# Mutating a nanobody against a Reichenbachiella plasmid stabilization protein

The target, a plasmid stabilization protein from Reichenbachiella: MAYAVEITKAAEEDIRDAYLFYTEQNNGLGHAFEVRLQQAIDSIHTFPFKSQTRFEQTRIIYLKKFPYGVHFRIDKSNSTILIVAVFHTSRDSDLWTTR

The starting nanobody, numbered sequentially rather than by an antibody scheme: QVQLVESGGGSVQAGGSLRLSCAASGNISGIYTMGWFRQGPGKEREGVASINLIDGDTYYTDSVKGRFTISQDNAKNTIYLQMNSLKPEDTAMYFCAGFTFPLFRDGRLNYGAYWGRGTQVTVSS

Backbone model:
């Protein structure tokens, strides 16, 4: 059974904020961000164990072309991947533990 | 609303080759990535290869790198998996998948995947 991908409300807000940031610069940049974000999430769905844990149970995959990381956890017992944050790579790592 | 149909499976001897195809139809405009998964006897389904339909970037699980090649034909809405130097451990049901991620639809973000019914690949030693 393939893993289901779920996105926390906090991660949805992270995605919305990043998308709006780029779209306010121009619509083409917002679309490019969306494509790279989807590519990163697809890679997590296809190869969830390829990344190693960075802290506790959390793993990170970075977007191509954009300075963002997708933070996620794998729940093997429920066959679920939980995306918990989408943070700009310059953000303070102390914020990672709030998710 | 999306239909994925795999073909090209079969039985081969170790060292042989097979080419899988997956044709996509329906409302495919929101699918930016397609890929192949496999499930062997007594194993969990695992990702094998994926291709980003926009930029052509490809990704592979380590055990198939250098042996398998994923490709696309956008005119036919079809992806392929060329499998060379097949080994008995490649024996599995192979599934095509297409991924959708509609941002901001209905105020929620929902990640989805469409699956084909699978095609069997059997590699005898």

All structures and binding effects here are computed predictions, not measurements.

## 1. p.Asp55Leu

The binder's Asp55, in CDR2, forms a salt bridge with target Arg36. So here's the deal with p.Asp55Leu: it is predicted to bind far worse than the starting design, which remains the baseline. The model cannot place this mutant reliably. Leucine is about the size of aspartate but uncharged, so the lost pairing with arginine is the likely cause.

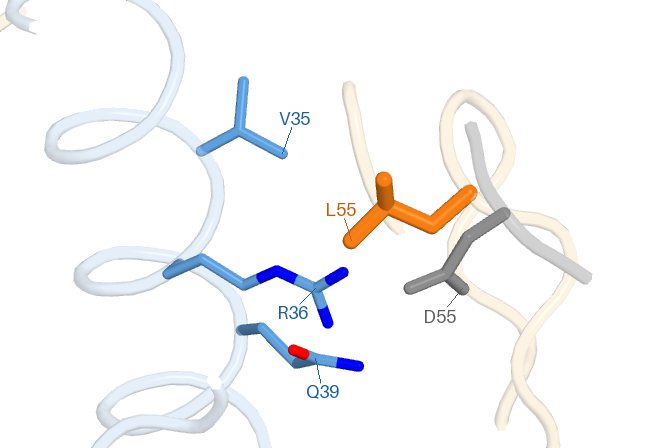
p.Asp55Leu near target Val35, Arg36 and Gln39, with the old side chain gray, the new one orange and target residues blue. In every panel, a dashed line is a polar contact in that particular model; the text follows the consensus of the predictions, so the two can differ.

## 2. p.Asn52Glu + p.Thr100Arg

The binder's Asn52 (CDR2) rests against target Gln39, while Thr100 (CDR3) just grazes target Gln38. According to the structural model, the pair increases binding, and both mutations enter the baseline.

Glu52 keeps the Gln39 contact and adds a salt bridge to target Lys64, whereas Arg100 still only grazes Gln38. Elsewhere, binder Gly30 gains a backbone hydrogen bond to target Gln38, binder Phe101 reaches target Ile15, and binder Arg108 hydrogen-bonds to the backbone of target Ile7. The salt bridge is a plausible contributor, but neither mutation is tested alone.

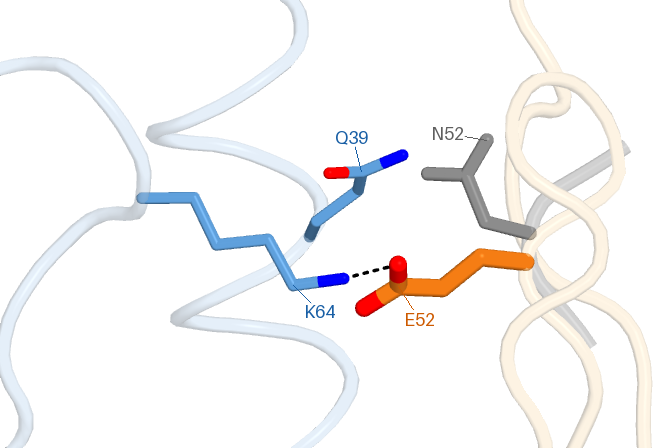
p.Asn52Glu with target Gln39 and Lys64.

## 3. p.Leu109Phe + p.Tyr111Arg

In CDR3, Leu109 lies against target Glu12 and Ile15, with a backbone hydrogen bond to Glu12. Tyr111 covers target Val5, Ile41, Asp42 and His45 and hydrogen-bonds to Asp42. This mutant is thought to be far less able to bind, so the baseline stands.

Phe109 keeps the packing but loses the hydrogen bond. Arg111 leaves Ile41, Asp42 and His45, lying instead along target Val5 and Glu6 and bonding to the Val5 backbone. A flexible, charged chain probably replaces the ring poorly on this partly hydrophobic patch, though Phe109 may share the blame.

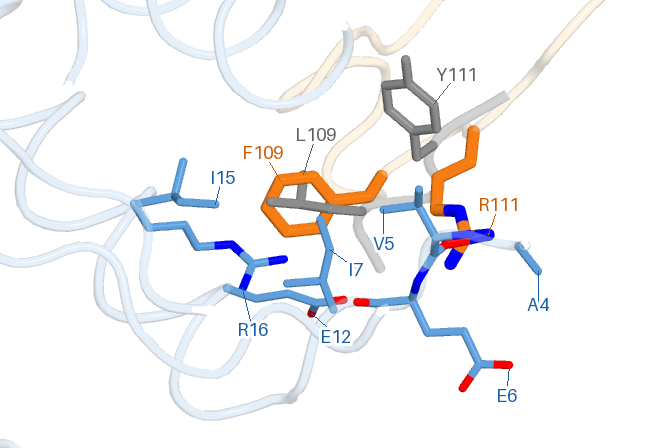
p.Leu109Phe + p.Tyr111Arg with target Val5, Glu6, Glu12, Ile15 and their neighbors.

## 4. p.Asp55Tyr

Binder Asp55 still pairs with target Arg36. With tyrosine there, the prediction is much weaker binding, and the mutation is dropped.

Tyr55 leans on target Val35 and Arg36, and binder Asp57 picks up a salt bridge to Arg36 and a hydrogen bond to target Gln39. However, the bridge from binder Glu52 to target Lys64 disappears, as does binder Gly30's bond to target Gln38. The added packing apparently cannot make up for disturbing CDR2's charge pairs.

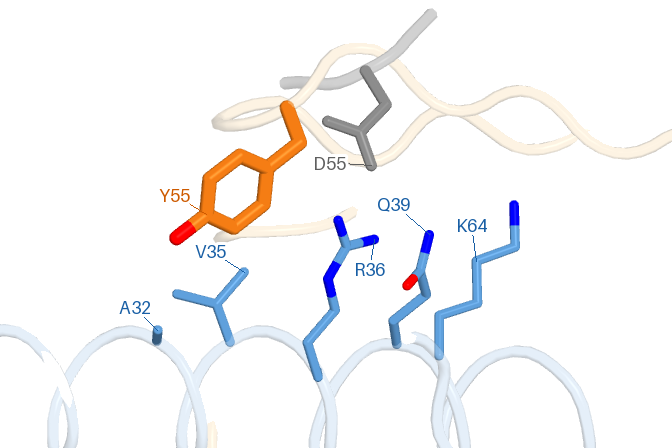
p.Asp55Tyr with target Ala32, Val35, Arg36, Gln39 and Lys64.

## 5. p.Tyr111Trp

Binder Tyr111 spans target Val5, Ile41, Asp42 and His45. According to the model, tryptophan leaves binding essentially unaffected, so the baseline keeps tyrosine.

Trp111 still touches Val5, Ile41 and His45 and still hydrogen-bonds to Asp42, although binder residues 101, 108 and 109 lose contacts. Both side chains are large aromatics with a hydrogen-bond donor, which probably explains why either will do.

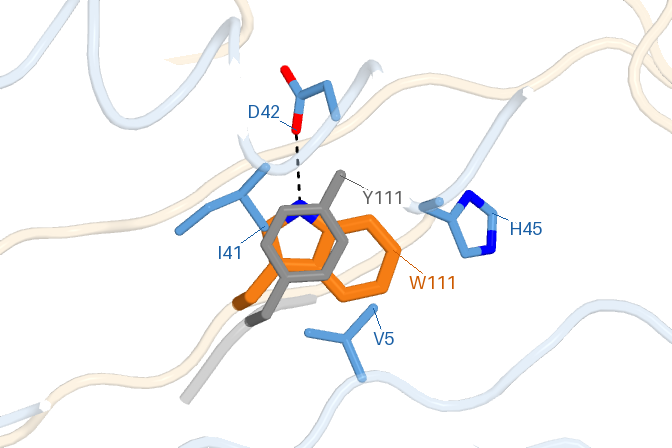
p.Tyr111Trp with target Val5, Ile41, Asp42 and His45.

## 6. p.Ile54Gly

The binder's Ile54, in CDR2, sits against target Val35. The p.Ile54Gly mutant is thought to be better able to bind, and it becomes the baseline.

Gly54 has no lasting contact with the target, and binder Phe101 loses target Ile15 and Leu37. Meanwhile, binder Tyr32 gains packing and a backbone hydrogen bond with target Gln39. Removing a branched side chain may let neighboring CDR1 settle closer to that helix.

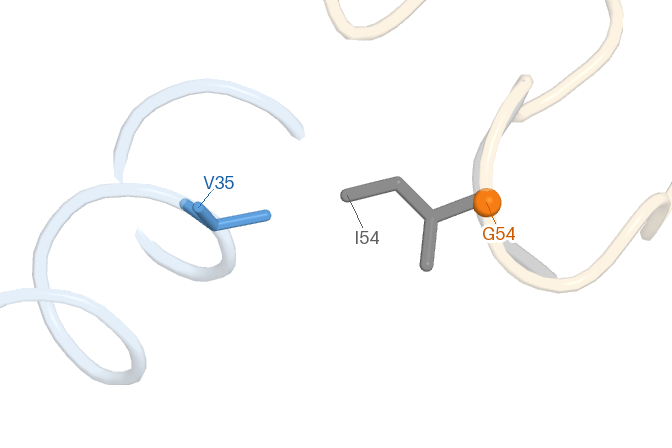
p.Ile54Gly beside target Val35.

## 7. p.Thr33Val

Thr33, in CDR1, touches target Asp42 and hydrogen-bonds to it. Here's the deal with p.Thr33Val: predicted binding is far worse, and threonine stays. No dependable complex emerges. Valine has nearly the same shape, with a methyl in place of the hydroxyl, which suggests that the hydrogen bond is what counts.

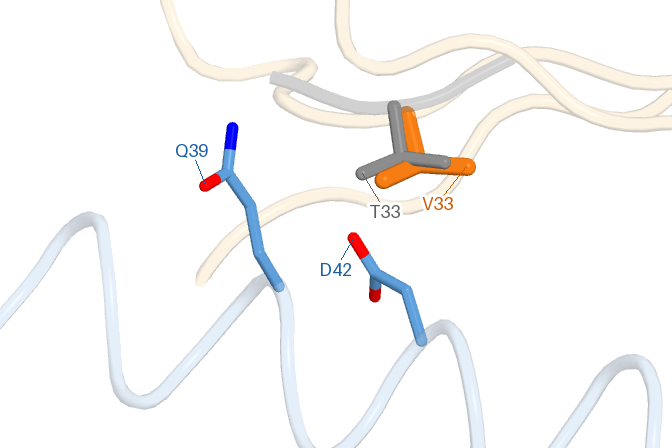
p.Thr33Val, laid onto the baseline's pose, with target Gln39 and Asp42.

## 8. p.Gly107Glu

Gly107, in CDR3, only brushes target Arg16. According to the structural model, glutamate leaves binding about the same, and it is not carried forward.

Glu107 merely skims target Glu12 and Arg16 and forms no salt bridge. Small gains appear elsewhere, including binder Arg108 against target Lys9. The new side chain seems too peripheral to matter much.

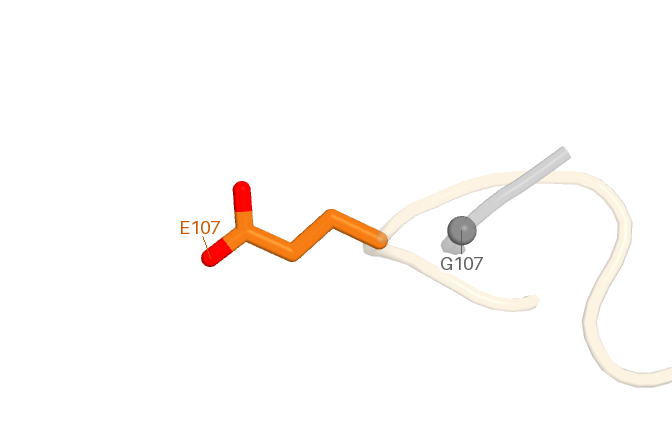
p.Gly107Glu, with no target residue close enough to be drawn.

## 9. p.Tyr59Trp

Tyr59, in CDR2, rests on target Phe47 and hydrogen-bonds to target Lys64. Tryptophan is thought to leave the binder much less able to bind, so it is discarded.

The model finds no convincing placement. Tyrosine's hydroxyl can accept a hydrogen bond from lysine, whereas the indole NH is a donor. The wider ring may also crowd the site.

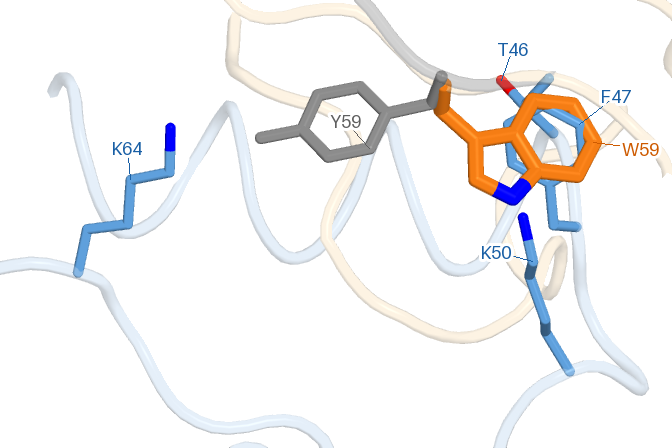
p.Tyr59Trp, laid onto the baseline's pose, with target Thr46, Phe47, Lys50 and Lys64.

## 10. p.Tyr32Lys

Tyr32, in CDR1, lies across target Val35, Gln38 and Gln39, with a backbone hydrogen bond to Gln39. This one is predicted to bind worse, and the baseline is unchanged.

Lys32 keeps only the Gln38 contact, and binder Tyr60 loses its backbone bond to target Lys50. A slender, charged chain presumably covers this uncharged stretch of helix less well than a flat ring.

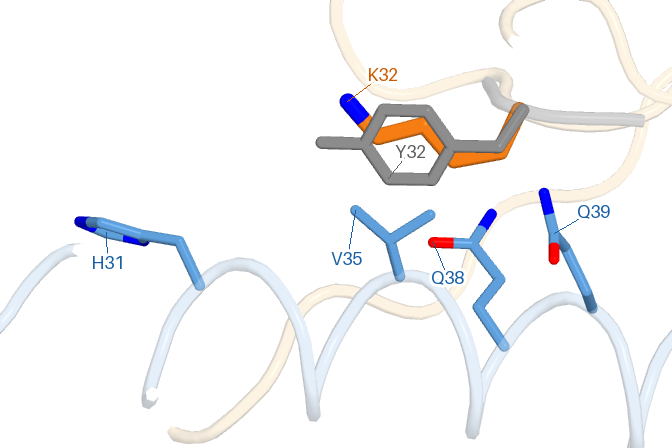
p.Tyr32Lys with target His31, Val35, Gln38 and Gln39.

## 11. p.Glu52Leu

Binder Glu52 touches target Gln39 and pairs with target Lys64. According to the model, leucine sharply decreases binding, so glutamate stays.

The mutant has no trustworthy docked structure. The original asparagine managed without the salt bridge, so charge is probably only part of the story. A hydrophobic side chain seems ill suited to these polar neighbors.

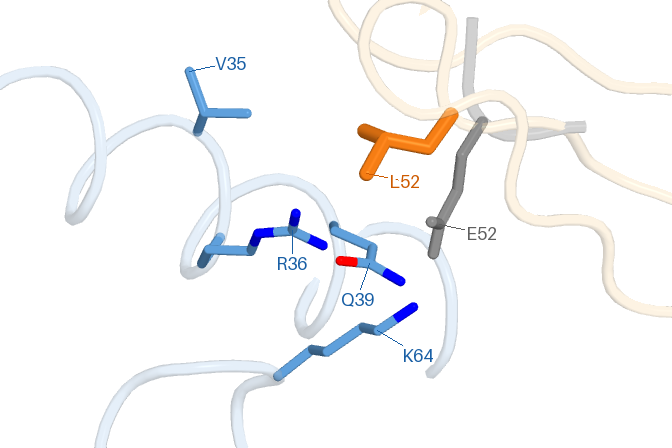
p.Glu52Leu with target Val35, Arg36, Gln39 and Lys64.

## 12. p.Phe101Leu

Phe101, in CDR3, nestles against target Ile7, Gln38 and Ile41. The leucine mutant is thought to be better able to bind, and it takes over as the baseline.

Leu101 keeps Ile7 and Gln38, gives up Ile41 and gains a backbone hydrogen bond to Gln38. A smaller side chain may preserve enough hydrophobic contact while letting the loop sit more comfortably.

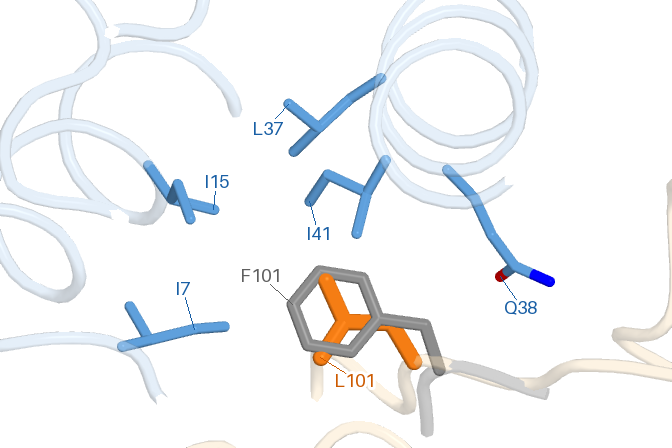
p.Phe101Leu with target Ile7, Ile15, Leu37, Gln38 and Ile41.

## 13. p.Leu101Tyr + p.Arg105Tyr

Binder Leu101 contacts target Ile7 and Gln38, and Arg105, also in CDR3, makes a backbone hydrogen bond to target Arg16. So here's the deal with this pair: it is expected to bind worse, and neither mutation is kept.

Tyr101 retains leucine's contacts, hydrogen bond included, and adds target Ile41. Tyr105 loses steady contact altogether. Binder Asp55 gains a salt bridge to target Lys64, but binder Arg108 loses its bridge to target Glu12, and framework Phe37 and Trp115 leave target His45. Either the bulk at 101 or the lost bond at 105 could be responsible.

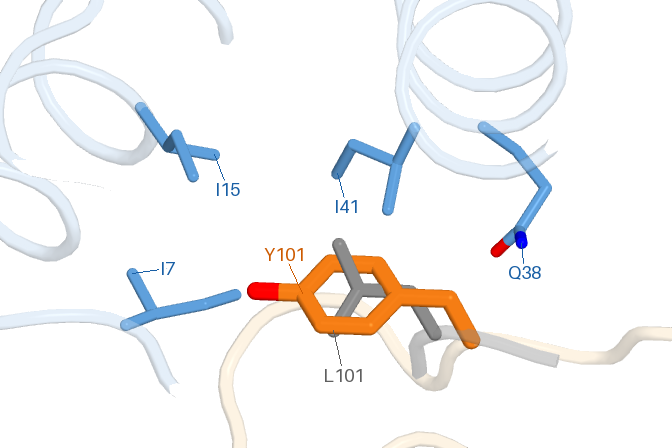
p.Leu101Tyr with target Ile7, Ile15, Gln38 and Ile41.

## 14. p.Tyr59Trp

This mutation returns on a baseline that now carries Leu101, with binder Tyr59 still touching target Phe47 and bonding to target Lys64. According to the structural model, binding again decreases greatly, and tyrosine stays. The placement is unreliable once more, which points to a local problem with size or hydrogen bonding that the CDR3 change does not relieve.

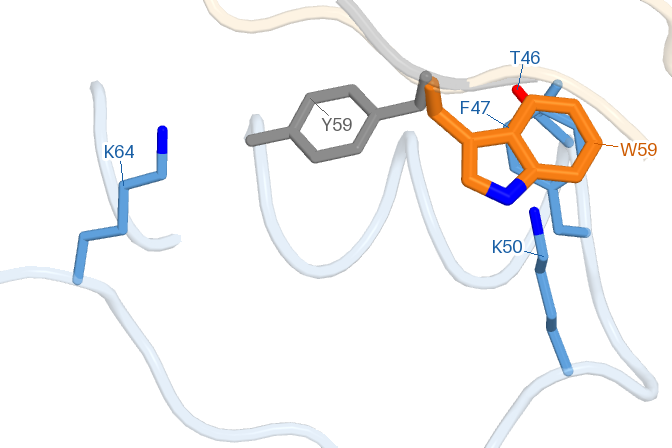
p.Tyr59Trp, laid onto the baseline's pose, near target Thr46, Phe47, Lys50 and Lys64.

## 15. p.Tyr111Ser

Binder Tyr111 still covers target Val5, Ile41, Asp42 and His45, with its hydrogen bond to Asp42. Serine is thought to leave the binder far less able to bind, and it is set aside.

Ser111 hardly reaches Val5. Binder Phe99 loses its backbone bond to target Gln38, and binder Arg108 its salt bridge to target Glu12. Since tryptophan is tolerated, the site seems to need a large ring that carries its donor out to Asp42, something a short hydroxyl side chain cannot do.

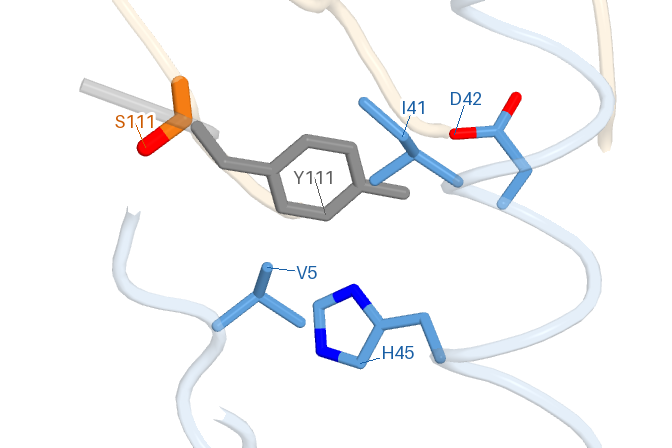
p.Tyr111Ser with target Val5, Ile41, Asp42 and His45.

## 16. p.Arg105Lys + p.Gly107Ala

Binder Arg105 and Gly107 each make a backbone hydrogen bond to target Arg16. The prediction for this pair is far worse binding, so the baseline holds.

The model cannot settle on a complex, and the contacts don't explain why, since both replacements keep their backbone groups. The loop's shape may change, but glutamate is tolerated at 107 on an earlier baseline, so a strict need for glycine is doubtful.

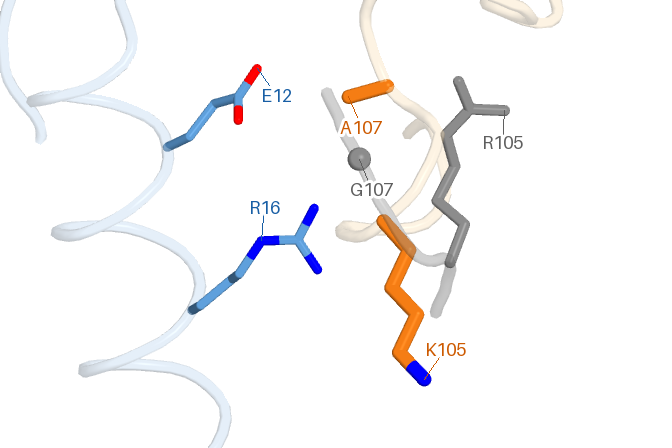
p.Arg105Lys + p.Gly107Ala, laid onto the baseline's pose, with target Glu12 and Arg16.

## 17. p.Thr33Phe + p.Tyr111Ile

Binder Thr33 and Tyr111 both hydrogen-bond to target Asp42, and Tyr111 also covers target Val5, Ile41 and His45. According to the model, the pair decreases binding drastically, and neither mutation is adopted.

No reliable arrangement is found. Neither new side chain can donate a hydrogen bond, so Asp42 probably loses both partners. That fits the earlier mutants at these positions, though the two effects cannot be separated.

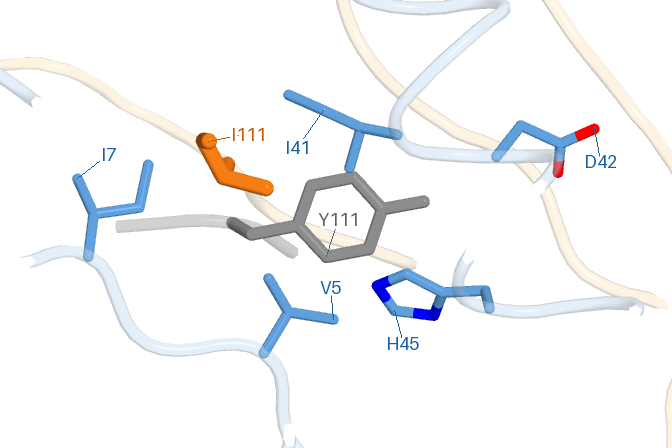
p.Tyr111Ile with target Val5, Ile7, Ile41, Asp42 and His45.

## 18. p.Asp55Ser

Binder Asp55 holds its salt bridge to target Arg36. The serine mutant is thought to be much less able to bind, so aspartate stays.

Its position on the target is uncertain. Small, polar serine fares poorly just as leucine and tyrosine do, so the negative charge they all lack is the likeliest explanation.

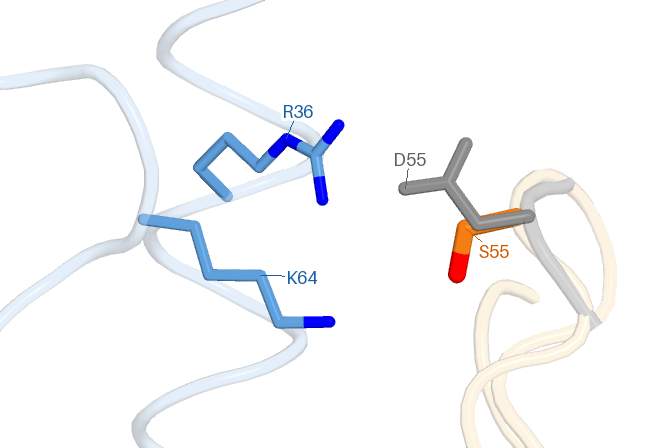
p.Asp55Ser, laid onto the baseline's pose, with target Arg36 and Lys64.

## What this target wants from a binder

The best design is the baseline from mutant 12, carrying p.Asn52Glu + p.Ile54Gly + p.Thr100Arg + p.Phe101Leu. It is predicted to bind far better than the start, with a confidently modelled interface.

Its sequence is: QVQLVESGGGSVQAGGSLRLSCAASGNISGIYTMGWFRQGPGKEREGVASIELGDGDTYYTDSVKGRFTISQDNAKNTIYLQMNSLKPEDTAMYFCAGFRLPLFRDGRLNYGAYWGRGTQVTVSS

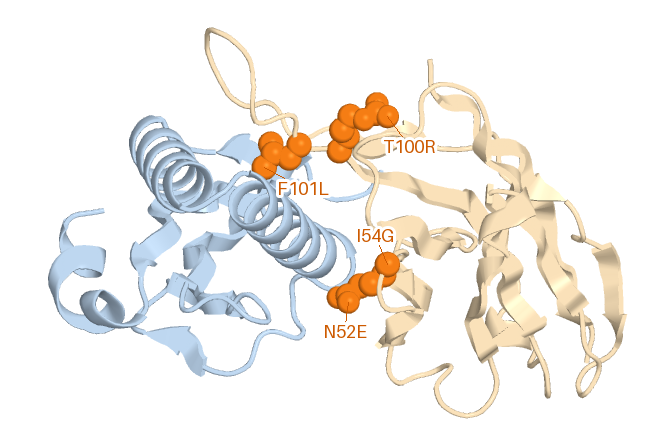
The whole final complex, with the target pale blue, the binder pale orange and the side chains that differ from the start as orange spheres.

In CDR2, the predictions favor acidic side chains facing the target's basic ones: Asp55 for target Arg36, and Glu52 for target Lys64, which also pairs with binder Asp57. They favor tyrosine at binder position 59, against target Phe47 and Lys64.

Around target Asp42, they favor hydrogen-bond donors: threonine at binder position 33, and tyrosine or tryptophan at 111, where the ring also covers target Val5, Ile41 and His45. Along target Val35, Gln38 and Gln39, binder Tyr32 is preferred to lysine. Smaller residues can also come out ahead, as glycine does at binder position 54 and leucine at 101.

The mutations the predictions argue against are those that neutralize binder position 55, make 52 or 33 hydrophobic, enlarge 59 to tryptophan or remove the ring at 111. They also suggest caution with binder residues 105 to 109, which lie along target Glu12, Ile15 and Arg16, although the losses there all come from paired mutations.